# Designing a minibinder against a methyltransferase DNA-binding domain

The target is a methylated-DNA-[protein]-cysteine S-methyltransferase DNA binding domain-containing protein from the Terrabacteria group.

Target sequence: MTPEEYVEEVLALVERIPSGRVMSYGAIADYLADRSGRSSARLVGSIMAKYGGPVPWHRVVNNAGRVVPGHELEAMARLIAEATPMRNGRVDMRHAAWSPDLAG

Starting binder sequence: SIDSEEEVSQSGDMIIVIGDNVVVFARRENGDIVTYRIRRSDFPLIIKILRLFIELTDDPEFREKLERKLREFEEELRREREGGGQ

Every structure and every effect on binding described here is a computational prediction, not a measurement.

## Trial 1: N30K/E82G/G85S

The binder's Asn30 and Gly85 lie in loops and its Glu82 in the second helix, and none keeps a steady contact with the target. Does N30K/E82G/G85S compromise predicted binding?

It doesn't; it strengthens it, and this variant becomes the template, the design on which further substitutions are made. The new residues make no steady contact either, so the contacts do not explain the gain, and no single substitution can take the credit.

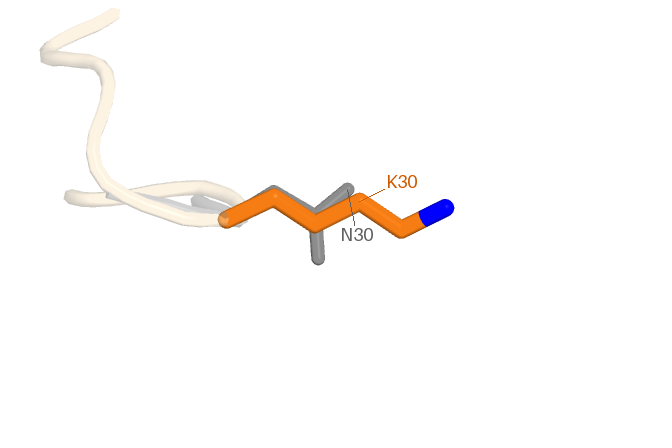
N30K, with no target residue close enough to draw; in close-ups the old side chain is gray, the new one orange and target residues blue. Here and below, any dashes link polar atoms that lie close in one sampled model; the text follows the consensus of the predictions, so the two can differ.

## Trial 2: I2E

Ile2 sits in a loop at the binder's N-terminus, with no lasting hold on the target. Is the I2E variant predicted to bind more strongly?

No, it appears comparable, and the template stays. Glu2 also has no steady partner, which probably explains why a charge can replace a hydrophobic side chain here.

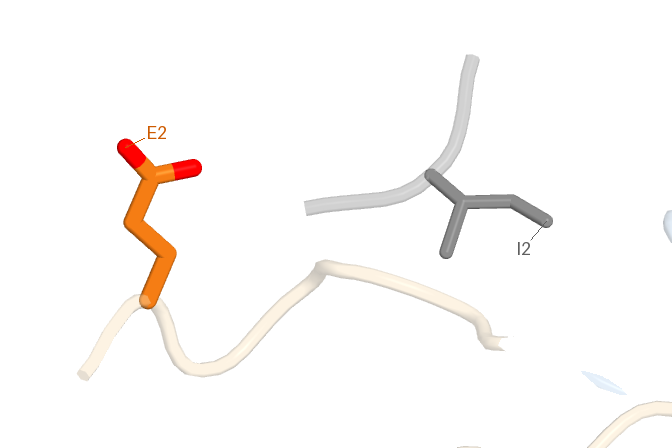
I2E, with the old binder laid onto the new pose and no target residue near enough to show.

## Trial 3: Q10E/D13E/I33L

The binder's Gln10, on strand 1, grazes the target's Leu73 and Glu74, and its loop residue Asp13 grazes Leu73. Ile33, on strand 4, rests against the target's Glu72, Leu73 and Met76. With Q10E/D13E/I33L, is the binder expected to become less sticky?

Yes, far less, and the variant is dropped. No reliable bound arrangement emerges. Glu10 might be repelled by the target's Glu74, or leucine might fit poorly where the β-branched isoleucine sat, but these possibilities cannot be separated.

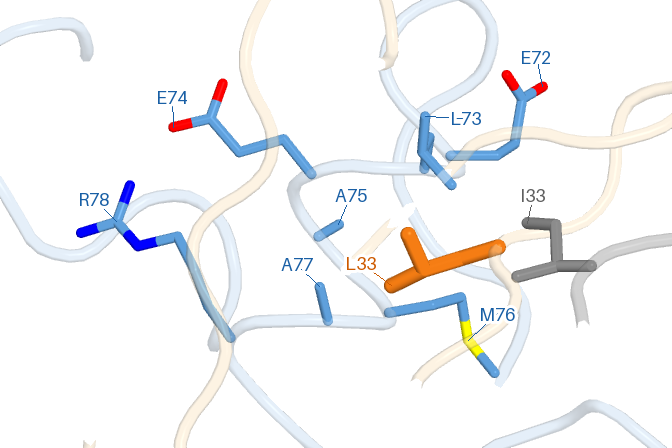
I33L, with the variant laid onto the earlier design's pose, beside target residues Glu72 through Arg78.

## Trial 4: I15L/V22Y/V24A

On binder strand 2, Ile15 lies against the target's Leu73, Glu74 and Ala77. On strand 3, Val22 meets the target's Ala81, and Val24 meets Ala77, Ile80 and Ala81. How would you characterise the predicted outcome of I15L/V22Y/V24A?

Binding is severely impaired, so the template is kept. The variant cannot be placed on the target with confidence. Reshaping one side chain, enlarging another and shrinking a third plausibly spoils the match between the binder's sheet and the target's helix, though no one change can be blamed.

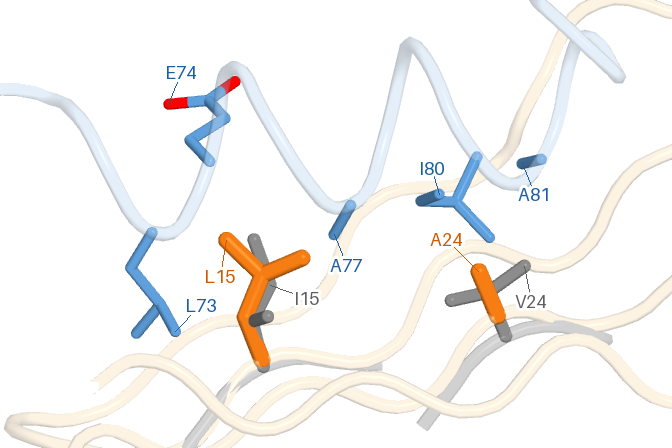
I15L and V24A, shown with the target's Leu73, Glu74, Ala77, Ile80 and Ala81.

## Trial 5: T35A

Thr35, on binder strand 4, presses against the target's Ile80. Does T35A weaken binding in the prediction?

No, it strengthens it, and T35A joins the template. Ala35 only brushes Ile80, and binder Val17 loses contact with the target's Ala81. However, binder Arg37, which began with a hydrogen bond to the backbone of Ile80, gains one to the backbone of Ala81. The smaller side chain may let the end of the target's helix settle where arginine can reach both residues.

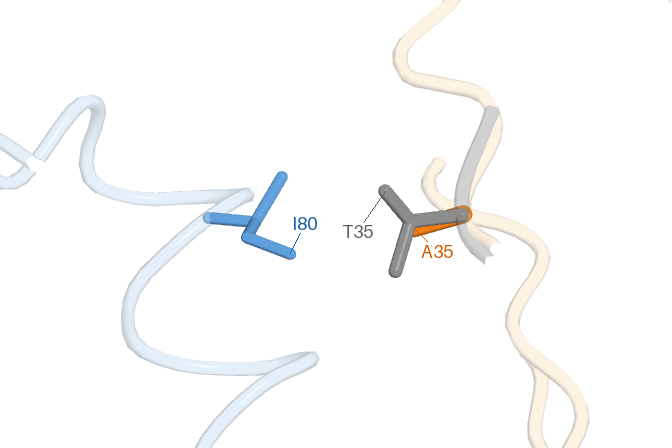
T35A beside the target's Ile80.

## Trial 6: Q10N/D13E/I33L

Binder Gln10 lightly touches the target's Leu73 and Glu74, Asp13 skims Leu73, and Ile33 covers Glu72, Leu73 and Met76. Is the Q10N/D13E/I33L variant predicted to bind more strongly?

No, it appears to bind far more weakly and is set aside. The binder adopts a different pose, with Asn10 hydrogen-bonded to the backbone of the target's Ile80 and neither Glu13 nor Leu33 in steady contact. Asparagine is neutral, so added charge at position 10 cannot explain both this result and trial 3. Suspicion falls on the shared substitutions, especially I33L given isoleucine's broad contact, but neither is isolated.

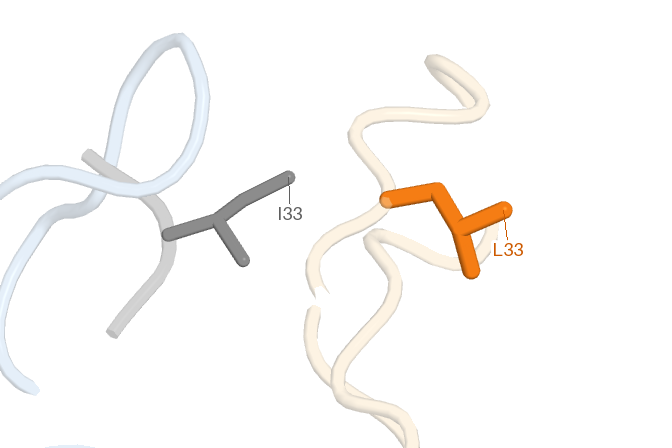
I33L, with the old binder laid onto the new pose and no target residue within drawing range.

## Trial 7: A35V

The template's Ala35 makes only glancing contact with the target's Ile80. With A35V, does the modelled binder become less sticky?

Yes, less sticky, so alanine stays. Val35 packs against Ile80, binder Val17 picks up the target's Arg78 and Ala81, and binder Glu6 meets the target's Glu82. Yet Arg37 loses its hydrogen bond to the Ala81 backbone. Valine is branched like the original threonine, and both seem to obstruct that bond. More contact need not make a better interface.

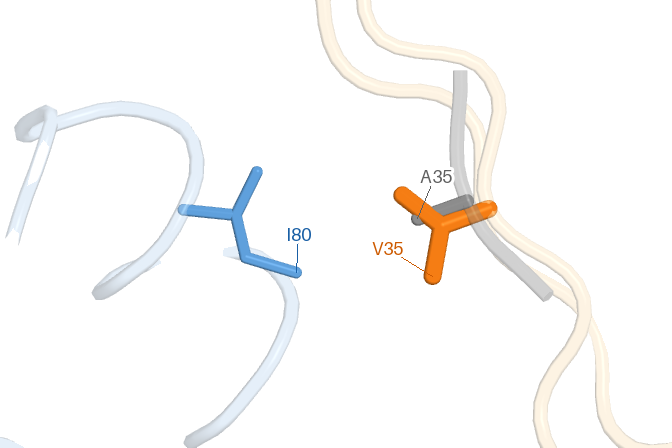
A35V next to the target's Ile80.

## Trial 8: D32E

Asp32 lies on binder strand 4 and has no stable contact with the target. What is the predicted outcome of D32E?

Binding is essentially unchanged, and so is the template. Glu32 keeps the charge and likewise finds no partner, which probably accounts for the tolerance. Binder Arg37 gains a contact with the target's Ala83, to no evident benefit.

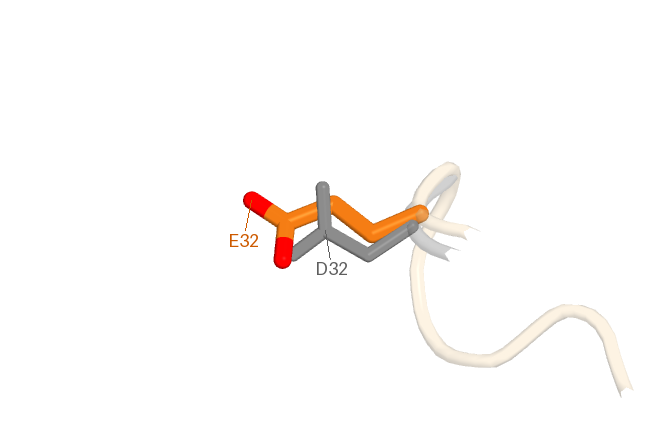
D32E, with no target residue close enough to appear.

## Trial 9: V17A

Val17, on binder strand 2, sits against the target's Ala77. Does V17A compromise predicted binding?

Yes, severely, and valine is retained. Ala17 makes no steady contact with the target. Because the target's Ala77 offers only a methyl group, the binder probably has to supply the bulk, and two facing alanines leave a gap. Alanine also favors β-strands less than valine does, which may add to the cost.

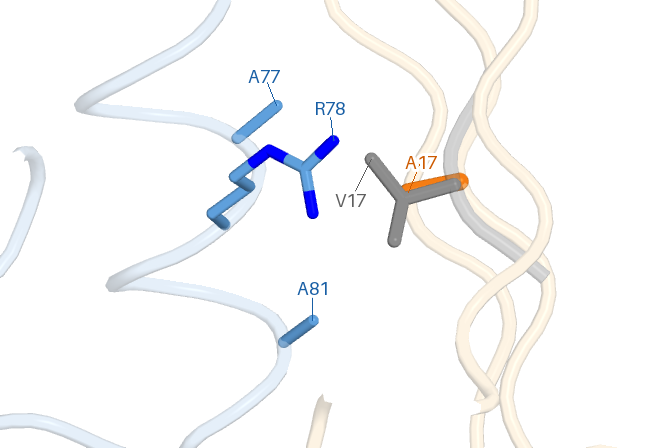
V17A with the target's Ala77, Arg78 and Ala81.

## Trial 10: A26M

Ala26, on binder strand 3, just reaches the target's Leu73 and Ala77. Is the A26M variant predicted to bind more strongly?

No, it appears much weaker and is not kept. Met26 contacts the target's Leu73, Met76, Ala77 and Ile80, but its neighbors pay for it. Binder Arg28 loses its salt bridge to the target's Glu72, and Ile33 loses Glu72 and Leu73. The long side chain seems to act as a wedge where there is room only for a small one.

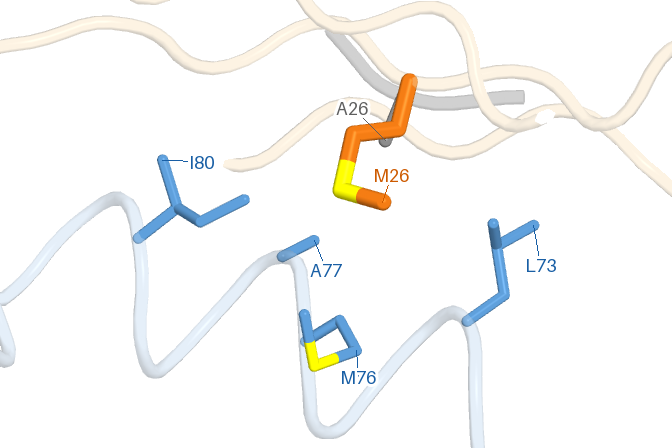
A26M among the target's Leu73, Met76, Ala77 and Ile80.

## Trial 11: D13N

The binder's loop residue Asp13 skims the target's Leu73. With D13N, is the binder expected to become less sticky?

No, it is about equally sticky, and the template stands. Asn13 skims Leu73 in the same way. It keeps the shape of aspartate without the charge, suggesting that the charge matters little at this edge.

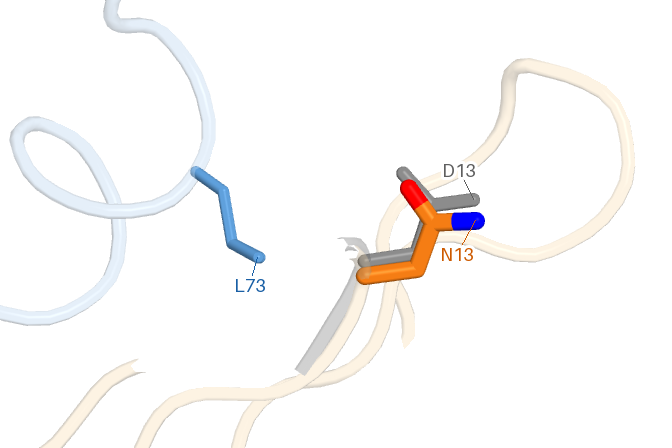
D13N near the target's Leu73.

## Trial 12: I15V

Binder Ile15 spans the target's Leu73, Glu74 and Ala77. How would you describe predicted binding after I15V?

It is about the same, so isoleucine remains. Val15 keeps Leu73 and Ala77 but gives up Glu74, while binder Val17 gains the target's Ala81 and Arg37 gains Ala83. Valine preserves the β-branched, hydrophobic character, which seems to matter more than the extra carbon.

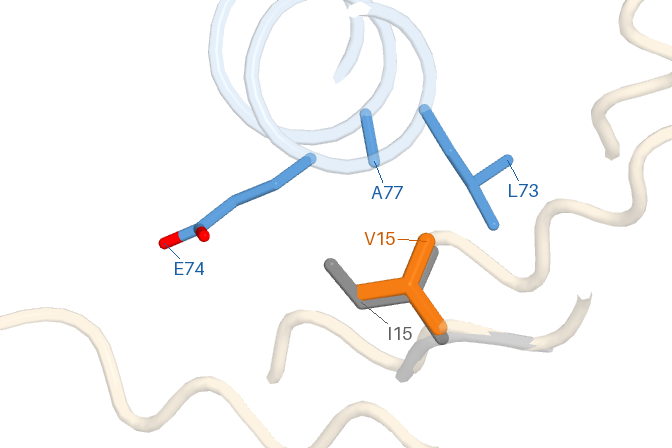
I15V against the target's Leu73, Glu74 and Ala77.

## Trial 13: S9V/R28Y/K48A

Arg28, on binder strand 3, forms a salt bridge with the target's Glu72. Binder Ser9 on strand 1 and Lys48 in the first helix have no steady target contacts. Does S9V/R28Y/K48A compromise binding in the model?

No, binding is intact, though with no clear gain the template stays. Tyr28 leans on the target's Leu73, while Val9 and Ala48 remain unengaged. The aromatic contact may make up for the lost salt bridge, which appears replaceable, at least in this combination.

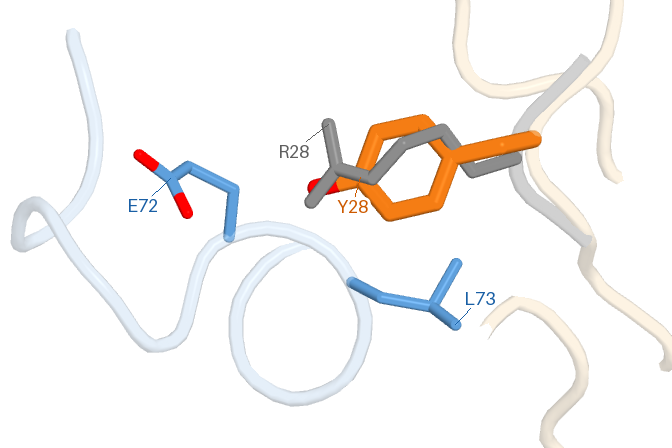
R28Y with the target's Glu72 and Leu73.

## Trial 14: I2P/G12P/G19T

All three positions are in binder loops. Ile2 and Gly19 have no steady target contact, and Gly12 grazes the target's Leu73. Is the I2P/G12P/G19T variant predicted to bind more strongly?

Yes, it appears to, and it becomes the template. Pro2 stays unengaged, Pro12 still grazes Leu73, and Thr19 lightly touches the target's Ala81. Binder Gln10 gains a hydrogen bond to the target's Glu74, while Val8 loses its packing against Arg78. Replacing flexible glycines may stiffen the loops and help position the strands, but the gain belongs to the three substitutions together.

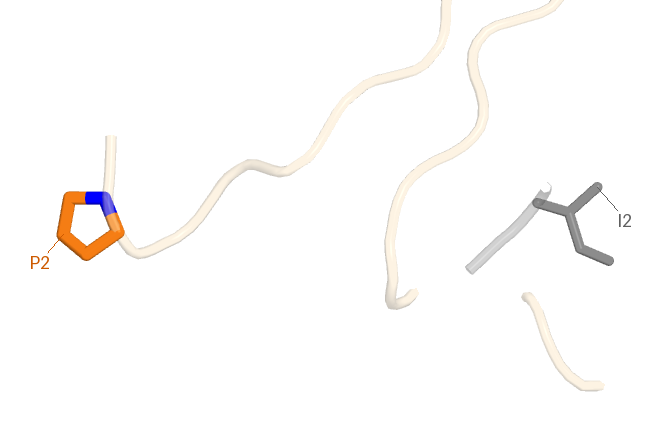
I2P, with the old binder laid onto the new pose and no target residue close enough to draw.

## Trial 15: R39K

Arg39, on binder strand 4, holds no steady contact with the target. With R39K, does the modelled binder become less sticky?

No, it is about as sticky as the template, which is retained. Lys39 has no partner either, so exchanging one positive side chain for another probably leaves the interface undisturbed.

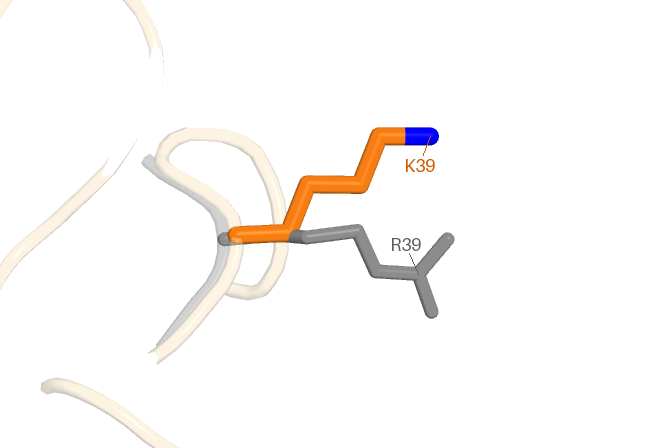
R39K, with no target residue near enough to show.

## Trial 16: A35V

In the template with altered loops, Ala35 still only brushes the target's Ile80. What is the predicted outcome of A35V in this setting?

Binding is impaired, and alanine is kept. As in trial 7, Val35 packs against Ile80 while binder Arg37 loses its hydrogen bond to the target's Ala81 backbone. Seeing the same trade in two templates supports the inference that a small residue here makes room for that bond.

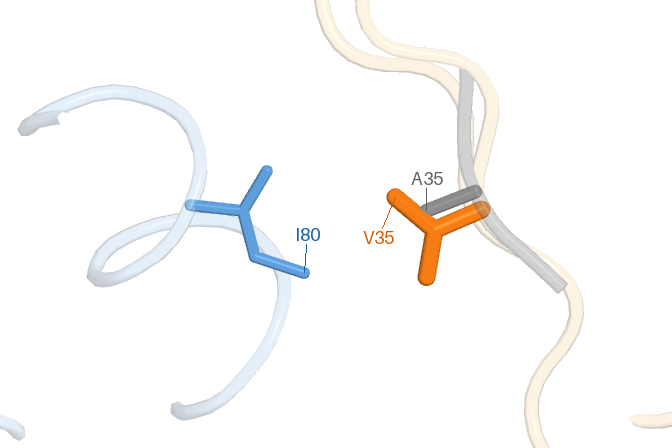
A35V alongside the target's Ile80.

## Trial 17: V8W/I15Q/T19L

Binder Val8, on strand 1, grazes the target's Glu74, and Thr19 grazes Ala81. Ile15 lies against Leu73, Glu74 and Ala77. Does V8W/I15Q/T19L compromise predicted binding?

Yes, severely, and the template is unchanged. No dependable pose is found. Polar glutamine may suit the hydrophobic patch at Leu73 and Ala77 poorly, and the larger tryptophan and leucine may crowd the edges, but their effects cannot be told apart.

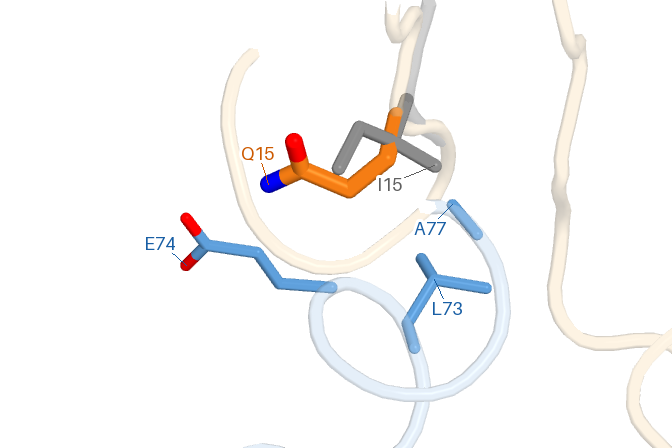
I15Q with the target's Leu73, Glu74 and Ala77.

## What this target wants

The best design is the template from trial 14, carrying I2P/G12P/G19T/N30K/T35A/E82G/G85S. It is predicted to bind far better than the starting design, with a confidently modelled interface.

Final binder sequence: SPDSEEEVSQSPDMIIVITDNVVVFARREKGDIVAYRIRRSDFPLIIKILRLFIELTDDPEFREKLERKLREFEEELRRERGGGSQ

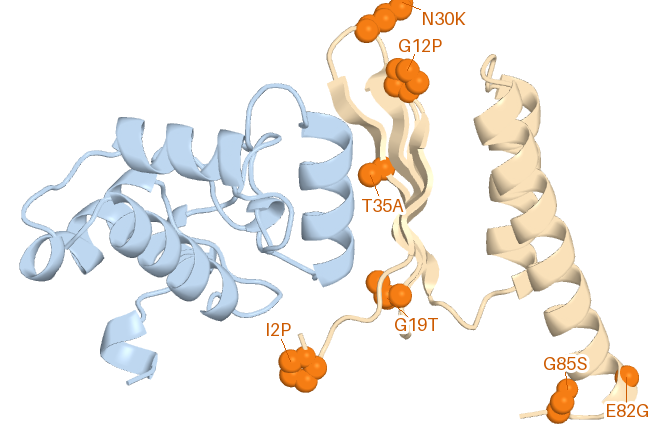
The whole final complex, with the target pale blue, the binder pale orange and side chains that differ from the start as orange spheres.

The predictions favor a β-sheet laid against the target's helix from Glu72 to Glu82. The binder's Ile15, Val17, Val22, Val24 and Ile33 carry the hydrophobic center, covering the target's Leu73, Met76, Ala77, Ile80 and Ala81. Medium-sized, β-branched side chains suit these positions. Valine serves about as well as isoleucine at 15, whereas alanine at 17 is very costly. The evidence for 22, 24 and 33 comes only from combined substitutions.

Binder positions 26 and 35 are best kept small, and alanine is favored at both. At 35 it appears to let Arg37 hydrogen-bond to the backbone of both Ile80 and Ala81 on the target. Around the rim, binder Gln10 hydrogen-bonds to the target's Glu74, Glu6 pairs with Arg78 despite lying near the like-charged Glu82, and Arg28 pairs with Glu72, although tyrosine is tolerated at 28 in one combination. Proline at binder positions 2 and 12 with threonine at 19 is favored as a set, as is N30K/E82G/G85S.

The predictions argue against adding bulk at 26 or 35, trimming 17, or reshaping several central side chains at once. An extra contact is a poor bargain when it displaces those the binder already makes.